The starting design is a 69-residue minibinder against the host attachment protein from Chitinibacteraceae. It sits on the target with one short strand, the loops on either side of it, and the end of its last helix.

Target sequence: MTKTWILAADASRARIFEVDGRTRLREIESFAHPEGRAQNREINTDAEGRYNSGSQAQGHSSQPKLDAAQHEAERFSRSLGGYLEQARVEHRYERLCLFAPPRFLGLMRSQLSKEAQRMVQEEVPKDISQLGMQEIADYLKRHGTLH

Starting design: QRKKAIEELKKTFTPEELEAFEAMFESGDYKIKADGEIKFDPDNPNRPIFEKNPEAYQKFAALAYLLMQ

Backbone model:
Amino acid sequence: MTKTWILAADASRARIFEVDGRTRLREIESFAHPEGRAQNREINTDAEGRYNSGSQAQGHSSQPKLDAAQHEAERFSRSLGGYLEQARVEHRYERLCLFAPPRFLGLMRSQLSKEAQRMVQEEVPKDISQLGMQEIADYLKRHGTLH
Amino acid sequence: QRKKAIEELKKTFTPEELEAFEAMFESGDYKIKADGEIKFDPDNPNRPIFEKNPEAYQKFAALAYLLMQ
Repeated sequence: MTKTWILAADASRARIFEVDGRTRLREIESFAHPEGRAQNREINTDAEGRYNSGSQAQGHSSQPKLDAAQHEAERFSRSLGGYLEQARVEHRYERLCLFAPPRFLGLMRSQLSKEAQRMVQEEVPKDISQLGMQEIADYLKRHGTLH
Repeated sequence: QRKKAIEELKKTFTPEELEAFEAMFESGDYKIKADGEIKFDPDNPNRPIFEKNPEAYQKFAALAYLLMQ
């Protein structure tokens, strides 16, 4: 029986579901990364980049709040990548489907080993991590992921 | 660099294509198969713009890839 894992994630949370055969969706792991949300209050001050009246283009520095958010997303994606690699070595899944917003999807892809990447069957650039279980099951059937 | 490539590629889109791309990219109404093929959500009304025109399809794929790097 082929075990398919579905990662539904964004920069602050991740949920992993197992599909047994093609019929049942079961949530098997849940992860939280509150630093992706809680630190936004400290970052809410504007760091929108540089304003210059058409002179010094030293302002190619990224905005501090965007850098911090990217750093936390990278930390979280690395942690998830490690989990998925360990699970792969343990043969807990043979197929992987990734659902995440586009930027986080790219990060997850970069954090997977070559072996784990070969198990990826589909990548869907959509954040479904906030949906209820029935909504996720319905979405996956409409998308053809469950069949 | 990547930002410049994105802006140059967007210039090759018609206004209708760009508006449709932004709606589909924001909604995530597409998926990328293991072989790199893009499949569009059958219920998204912008699907025919990209699915029926090989040039538009290739522009969609290229821009989506750049934005996801």

The binder's strand, Y30 to K33, runs beside the target's strand E122 to V124. I32 and A34 make backbone hydrogen bonds to E123 and Q121, and K31 and K33 both form salt bridges with E122. At one edge, D41 and D43 pair with the target's R142, while D29 pairs with K126. At the other, the binder's F25 and M68 rest on P102, and M68 also reaches L105.

Every effect on binding described here is estimated from modelled structures; none has been tested by experiment. Each variant is built from the reference, the best design so far, and replaces it only if it is predicted to bind better.

## K33Y

Problem: The binder's K33 forms a salt bridge with the target's E122. What happens if an uncharged aromatic ring takes its place?

Solution: The mutation is predicted to be neutral, so the reference stays. Y33 still lies against E122 but cannot pair with its charge. Contact through the ring probably makes up for the lost salt bridge. Elsewhere, the backbone hydrogen bond from S27 to K126 disappears.

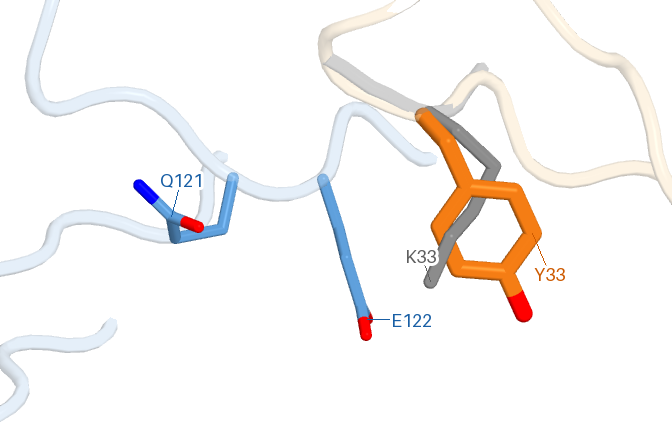
K33Y in close-up, with the old side chain gray, the new one orange and the target's Q121 and E122 blue. The close-ups each come from a single predicted structure, whose polar contacts are dashed; the discussion ignores those that don't recur across predictions.

## K31Y + D41E

Problem: K31 touches E122 and V124, with a salt bridge to E122 and a hydrogen bond to the backbone of H143. D41 pairs with R142. Can tyrosine and a longer acid replace them?

Solution: This variant is expected to hurt, and the reference is kept. The model gives no reliable placement for either new side chain, so new contacts cannot be read. Y31 cannot supply lysine's positive charge, which may matter beside E122, but the two mutations are not separated here.

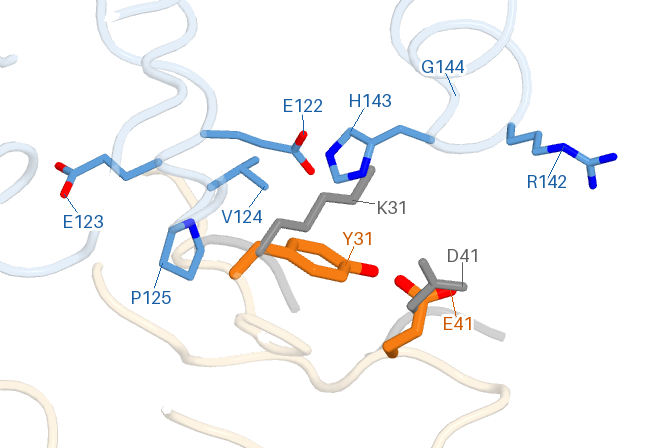
K31Y and D41E in close-up, with the target's E122, E123, V124, P125, R142, H143 and G144.

## D43E + M68D

Problem: D43 forms a salt bridge with R142, and M68 rests on P102 and L105. One mutation lengthens an acid; the other puts an acid where a greasy side chain was. How does the pair fare?

Solution: It is predicted to be strongly deleterious, and the reference does not change. The modelled pose is too uncertain to show what replaces the old contacts. A charged D68 is a likely culprit, since it suits P102 and L105 poorly, though D43E may share the blame.

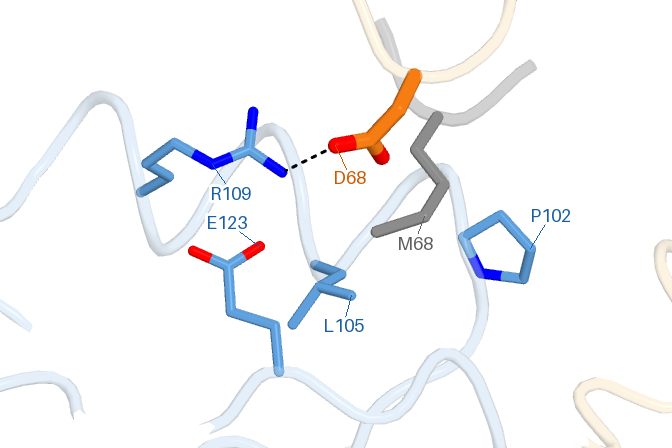
M68D in close-up, with the target's P102, L105, R109 and E123.

## G28A + K31Q

Problem: G28 sits in a loop, grazing V124, P125, K126 and Y139. K31 has its salt bridge with E122 and its hydrogen bond to the backbone of H143. What if the glycine gains a methyl group and the lysine becomes a neutral amide?

Solution: The variant is expected to hurt badly, so the reference stands. No trustworthy pose emerges to show the new contacts. Q31 is polar but lacks the charge that paired with E122, and A28 adds bulk in a close-fitting loop. Either could contribute.

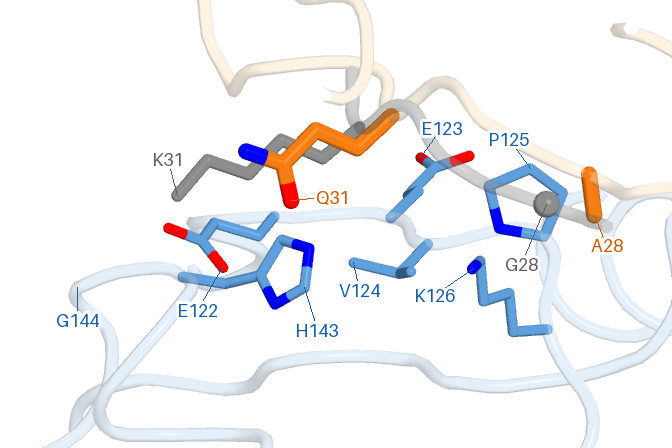
G28A and K31Q in close-up, with the target's E122, E123, V124, P125, K126, H143 and G144.

## M68G

Problem: M68 lies against P102 and L105. What is its side chain worth if it is removed entirely?

Solution: M68G is predicted to be deleterious, and the reference is retained. G68 makes only slight contact with P102, R103 and G106. The simplest inference is that hydrophobic contact has been lost, as glycine has no side chain to offer.

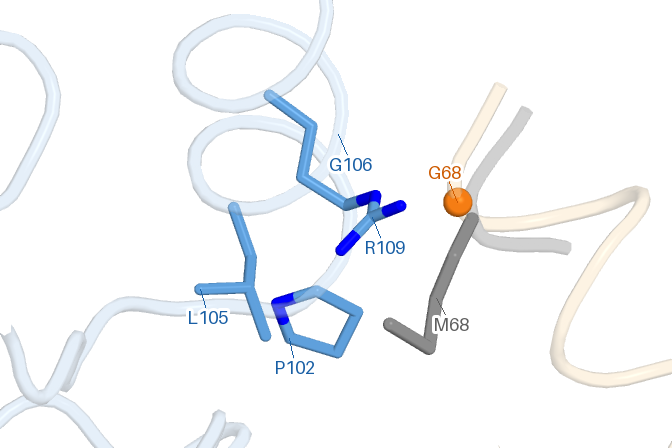
M68G in close-up, with the target's P102, L105, G106 and R109.

## I32E

Problem: I32 joins the target's E123 through backbone hydrogen bonding. A glutamate could keep that link while pointing a charge at the target. Does it pay?

Solution: It is expected to hurt, leaving the reference in place. The backbone link survives and E32 gains a salt bridge with R109, but its negative charge also lies close to that of E123. That repulsion probably offsets the new pairing.

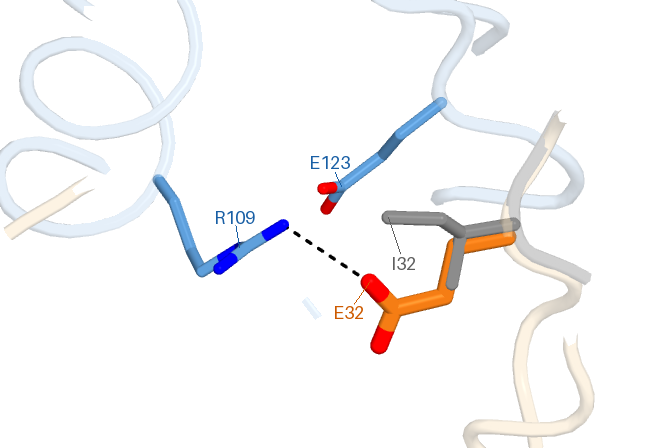
I32E in close-up, with the target's R109 and E123.

## M68F

Problem: M68 touches P102 and L105. Would a larger, aromatic hydrophobe do the same job better?

Solution: The prediction is again deleterious, and M68 remains in the reference. F68 keeps both contacts and adds P125, so the contacts do not explain the loss. The rigid ring may simply fit less well than methionine's flexible chain.

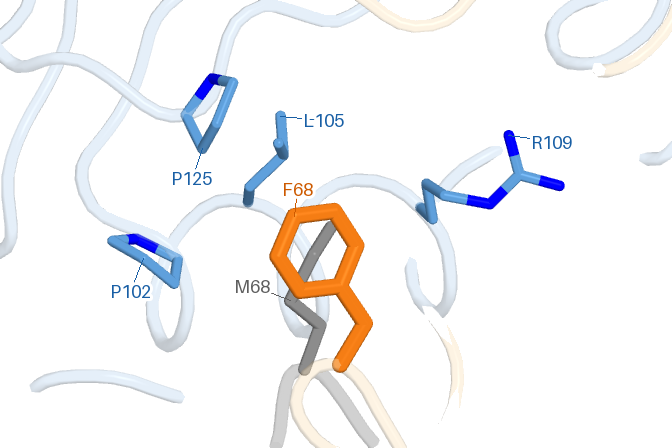
M68F in close-up, with the target's P102, L105, P125 and R109.

## Y30S + I32E

Problem: Y30 lies against P125, and I32 is linked to E123 through the backbone. What happens when I32E is combined with the loss of the tyrosine ring?

Solution: The pair is predicted to be strongly deleterious, so the reference carries on. Its pose is not dependable enough to read new contacts. I32E alone is expected to hurt less than this, which suggests that Y30S adds harm of its own, probably by removing the aromatic surface facing P125.

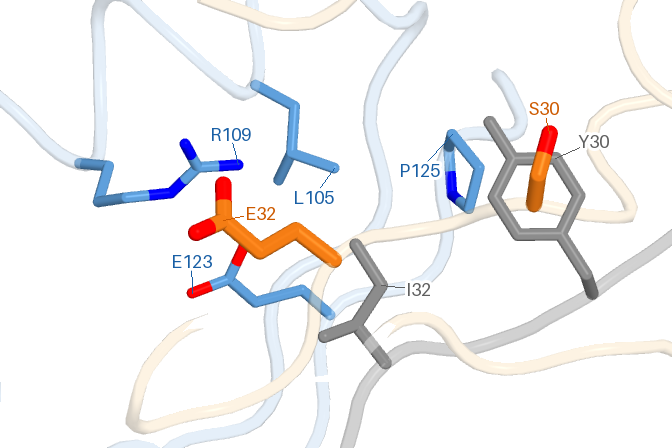
Y30S and I32E, laid onto the earlier design's pose, with the target's L105, R109, E123 and P125.

## I32L + K33N

Problem: I32 has its backbone link to E123, and K33 its salt bridge with E122. Can a differently shaped hydrophobe and a short neutral amide stand in?

Solution: This variant is expected to hurt, and the reference is unchanged. L32 keeps the backbone link, while N33 only grazes Q121 and E122. N33 offers neither lysine's charge nor a broad surface, a plausible reason for the loss, but I32L may contribute.

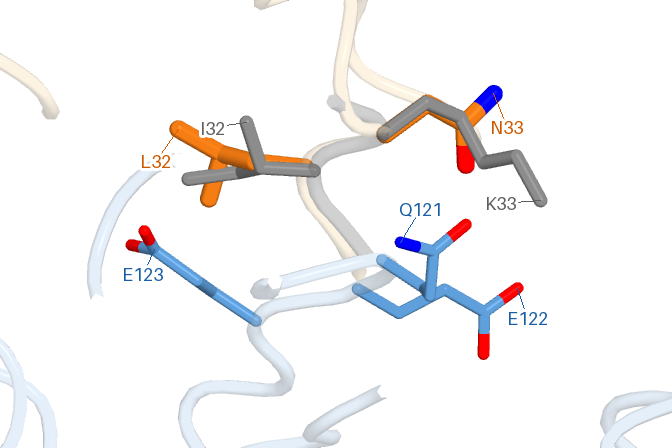
I32L and K33N in close-up, with the target's Q121, E122 and E123.

## K31S + D43Y

Problem: K31 pairs with E122 and hydrogen-bonds to the backbone of H143, while D43 pairs with R142. What if a small hydroxyl and an aromatic ring replace these two charges?

Solution: The prediction is deleterious, and the reference stays put. S31 still touches E122 and hydrogen-bonds to it, but its link to H143 is gone. Y43 has only light contact with R142. Two salt bridges are lost together, probably at a cost, with no way to divide it.

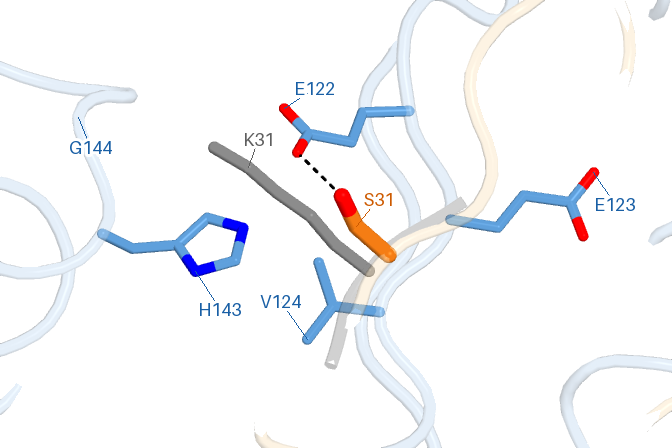
K31S in close-up, with the target's E122, E123, V124, H143 and G144.

## E7A + A64V

Problem: Neither E7 nor A64 has a lasting contact with the target. Can mutations at such positions matter?

Solution: They can: the variant is predicted to be beneficial and becomes the new reference. V64 lightly touches P125, while A7 stays clear of the target. The whole pose shifts, bringing the binder's R2 against R103 but costing the D29 salt bridge with K126 and K31's contact with V124. These contacts do not clearly explain the gain, and neither mutation can claim it.

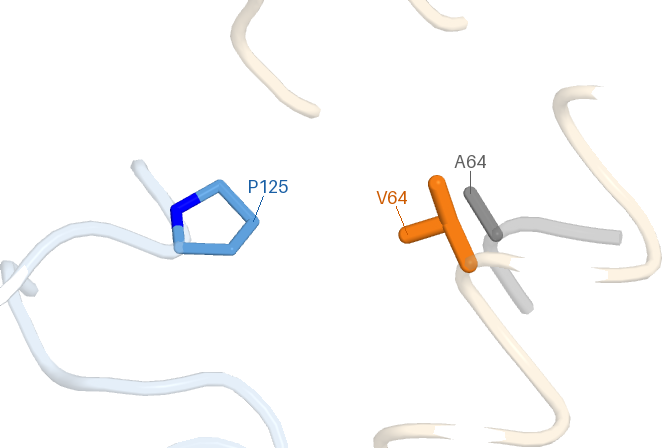
A64V in close-up, with the target's P125.

## K10R + L67F

Problem: In the new reference, K10 is away from the target and L67 grazes P102 and R103. What do a like-charged swap and a larger ring do?

Solution: Together they are expected to hurt, so the reference holds. R10 still makes no lasting contact, and F67 keeps only a slight touch on R103. Losing the contact with P102 may matter, but the mutations are not tested apart.

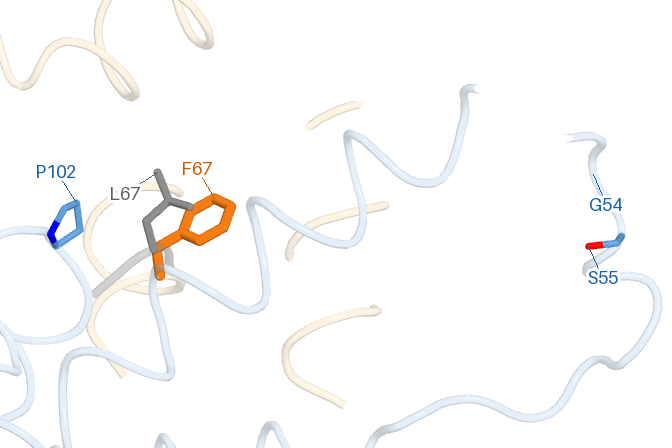
L67F in close-up, with the target's G54, S55 and P102.

## K3L + S27K

Problem: K3 does not touch the target, and S27 lightly meets K126 and Y139. What follows from removing one positive charge and adding another?

Solution: The variant is predicted to be deleterious, and the reference is kept. K27's backbone hydrogen-bonds to K126, but two positive side chains now sit in the same area, a likely drawback. The pose also shifts: D29 regains K126 and K31 regains V124, while R2 leaves R103. K3L could still play a part.

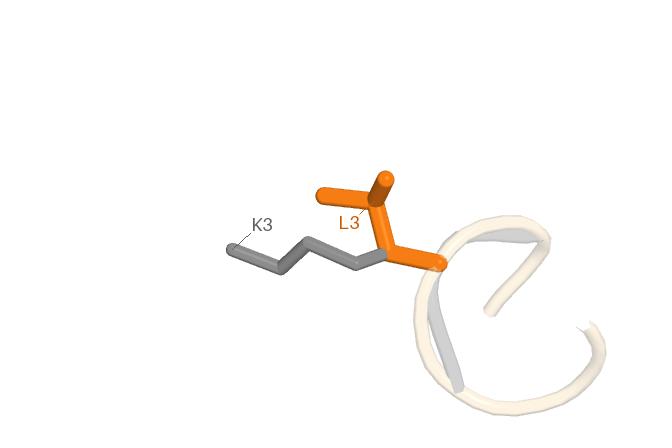
K3L, with the old binder laid onto the new pose and no target residue close enough to be drawn.

## K31Y

Problem: In the current reference, K31 touches and pairs with E122 and hydrogen-bonds to the backbone of H143. How does tyrosine do here by itself?

Solution: It is predicted to be strongly deleterious, and the reference remains. Y31 touches E122, V124 and H143, so it has no shortage of neighbors. What it lacks is lysine's salt bridge and hydrogen bond, and losing them is the likely cost. The pose moves too, with D29 regaining K126 and R2 losing R103.

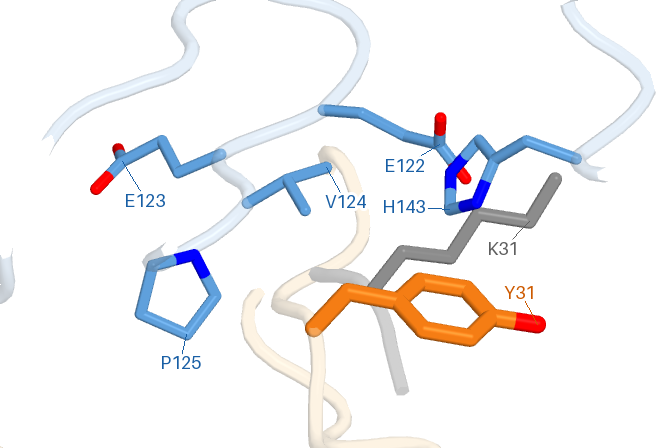
K31Y in close-up, with the target's E122, E123, V124, P125 and H143.

## S27D + K31T + D41L

Problem: S27 grazes K126 and Y139, K31 has its polar links to E122 and H143, and D41 has no lasting contact in this reference. What do an acid, a small hydroxyl and a hydrophobe do together?

Solution: The trio is predicted to be beneficial and becomes the reference. D27's backbone hydrogen-bonds to Y139, T31 touches E122 and V124 and hydrogen-bonds to H143, and L41 covers R142 and H143. D43 also pairs with R142. The added contacts plausibly outweigh the lost lysine charge, but the gain belongs to the set, not to any one mutation.

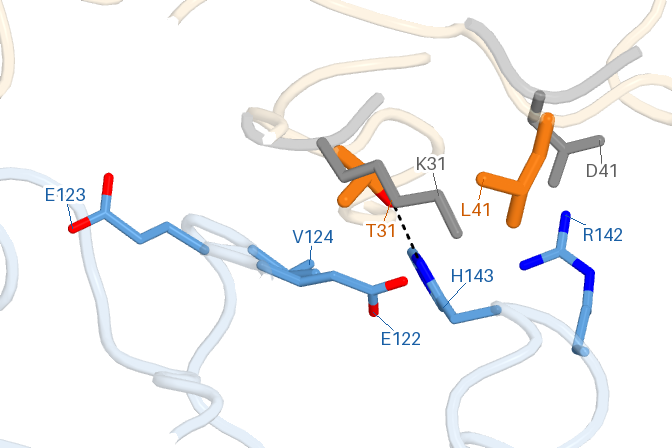
K31T and D41L in close-up, with the target's E122, E123, V124, R142 and H143.

## F25H

Problem: F25 lies against P102. Can a more polar aromatic ring take over?

Solution: F25H is expected to help, and it joins the reference. H25 keeps the contact with P102, so the listed contacts do not account for the gain. One possibility is that a polar ring is better suited to a partly exposed edge.

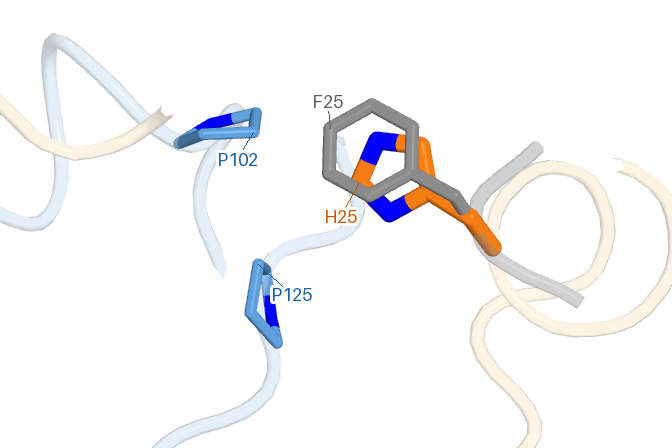
F25H in close-up, with the target's P102 and P125.

## The final design

The last reference is the best design overall, and is predicted to bind far better than the starting one. It carries E7A, F25H, S27D, K31T, D41L and A64V.

Final design: QRKKAIAELKKTFTPEELEAFEAMHEDGDYTIKADGEIKFLPDNPNRPIFEKNPEAYQKFAALVYLLMQ

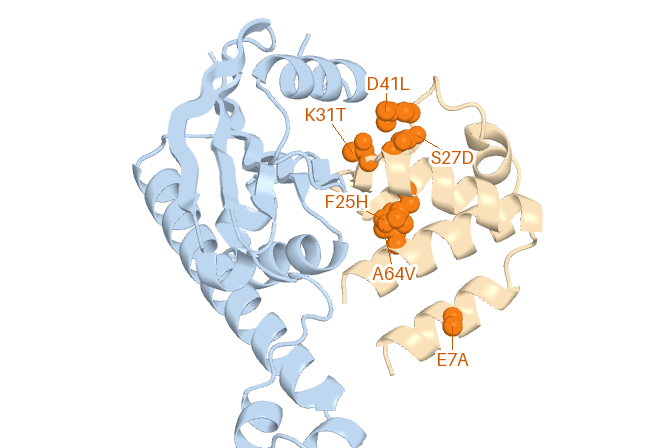
The whole final complex, with the target pale blue, the binder pale orange and the side chains that differ from the start shown as orange spheres.

## What this target wants from a binder

The predictions favor a strand laid beside the target's E122 to V124, with a hydrophobic side chain at position 32. Glutamate there is expected to hurt, probably because E123 is near; leucine is unresolved, having been tested only with K33N. Tyrosine at 30 appears useful against P125.

Position 31 needs care. Lysine works in the earlier designs, and tyrosine alone is expected to hurt badly. Threonine succeeds only alongside S27D and D41L, so it is not proven by itself. Both lysine and threonine keep a hydrogen bond to H143, which may be the feature to preserve. At 33, lysine pairs with E122, but tyrosine is predicted to do about as well.

Near P102 and L105, methionine at 68 is favored over glycine or phenylalanine, and an acid there looks risky. An aromatic ring at 25 suits P102, with histidine preferred to phenylalanine.

Around the target's positive K126 and R142, acids are reasonable at 27, 29 and 43, and lysine at 27 is doubtful. Leucine at 41 fits over R142 and H143 in the final design, though its own share of the gain is unknown. Finally, positions away from the interface deserve attention: E7A and A64V together are predicted to help, for reasons the contacts do not show.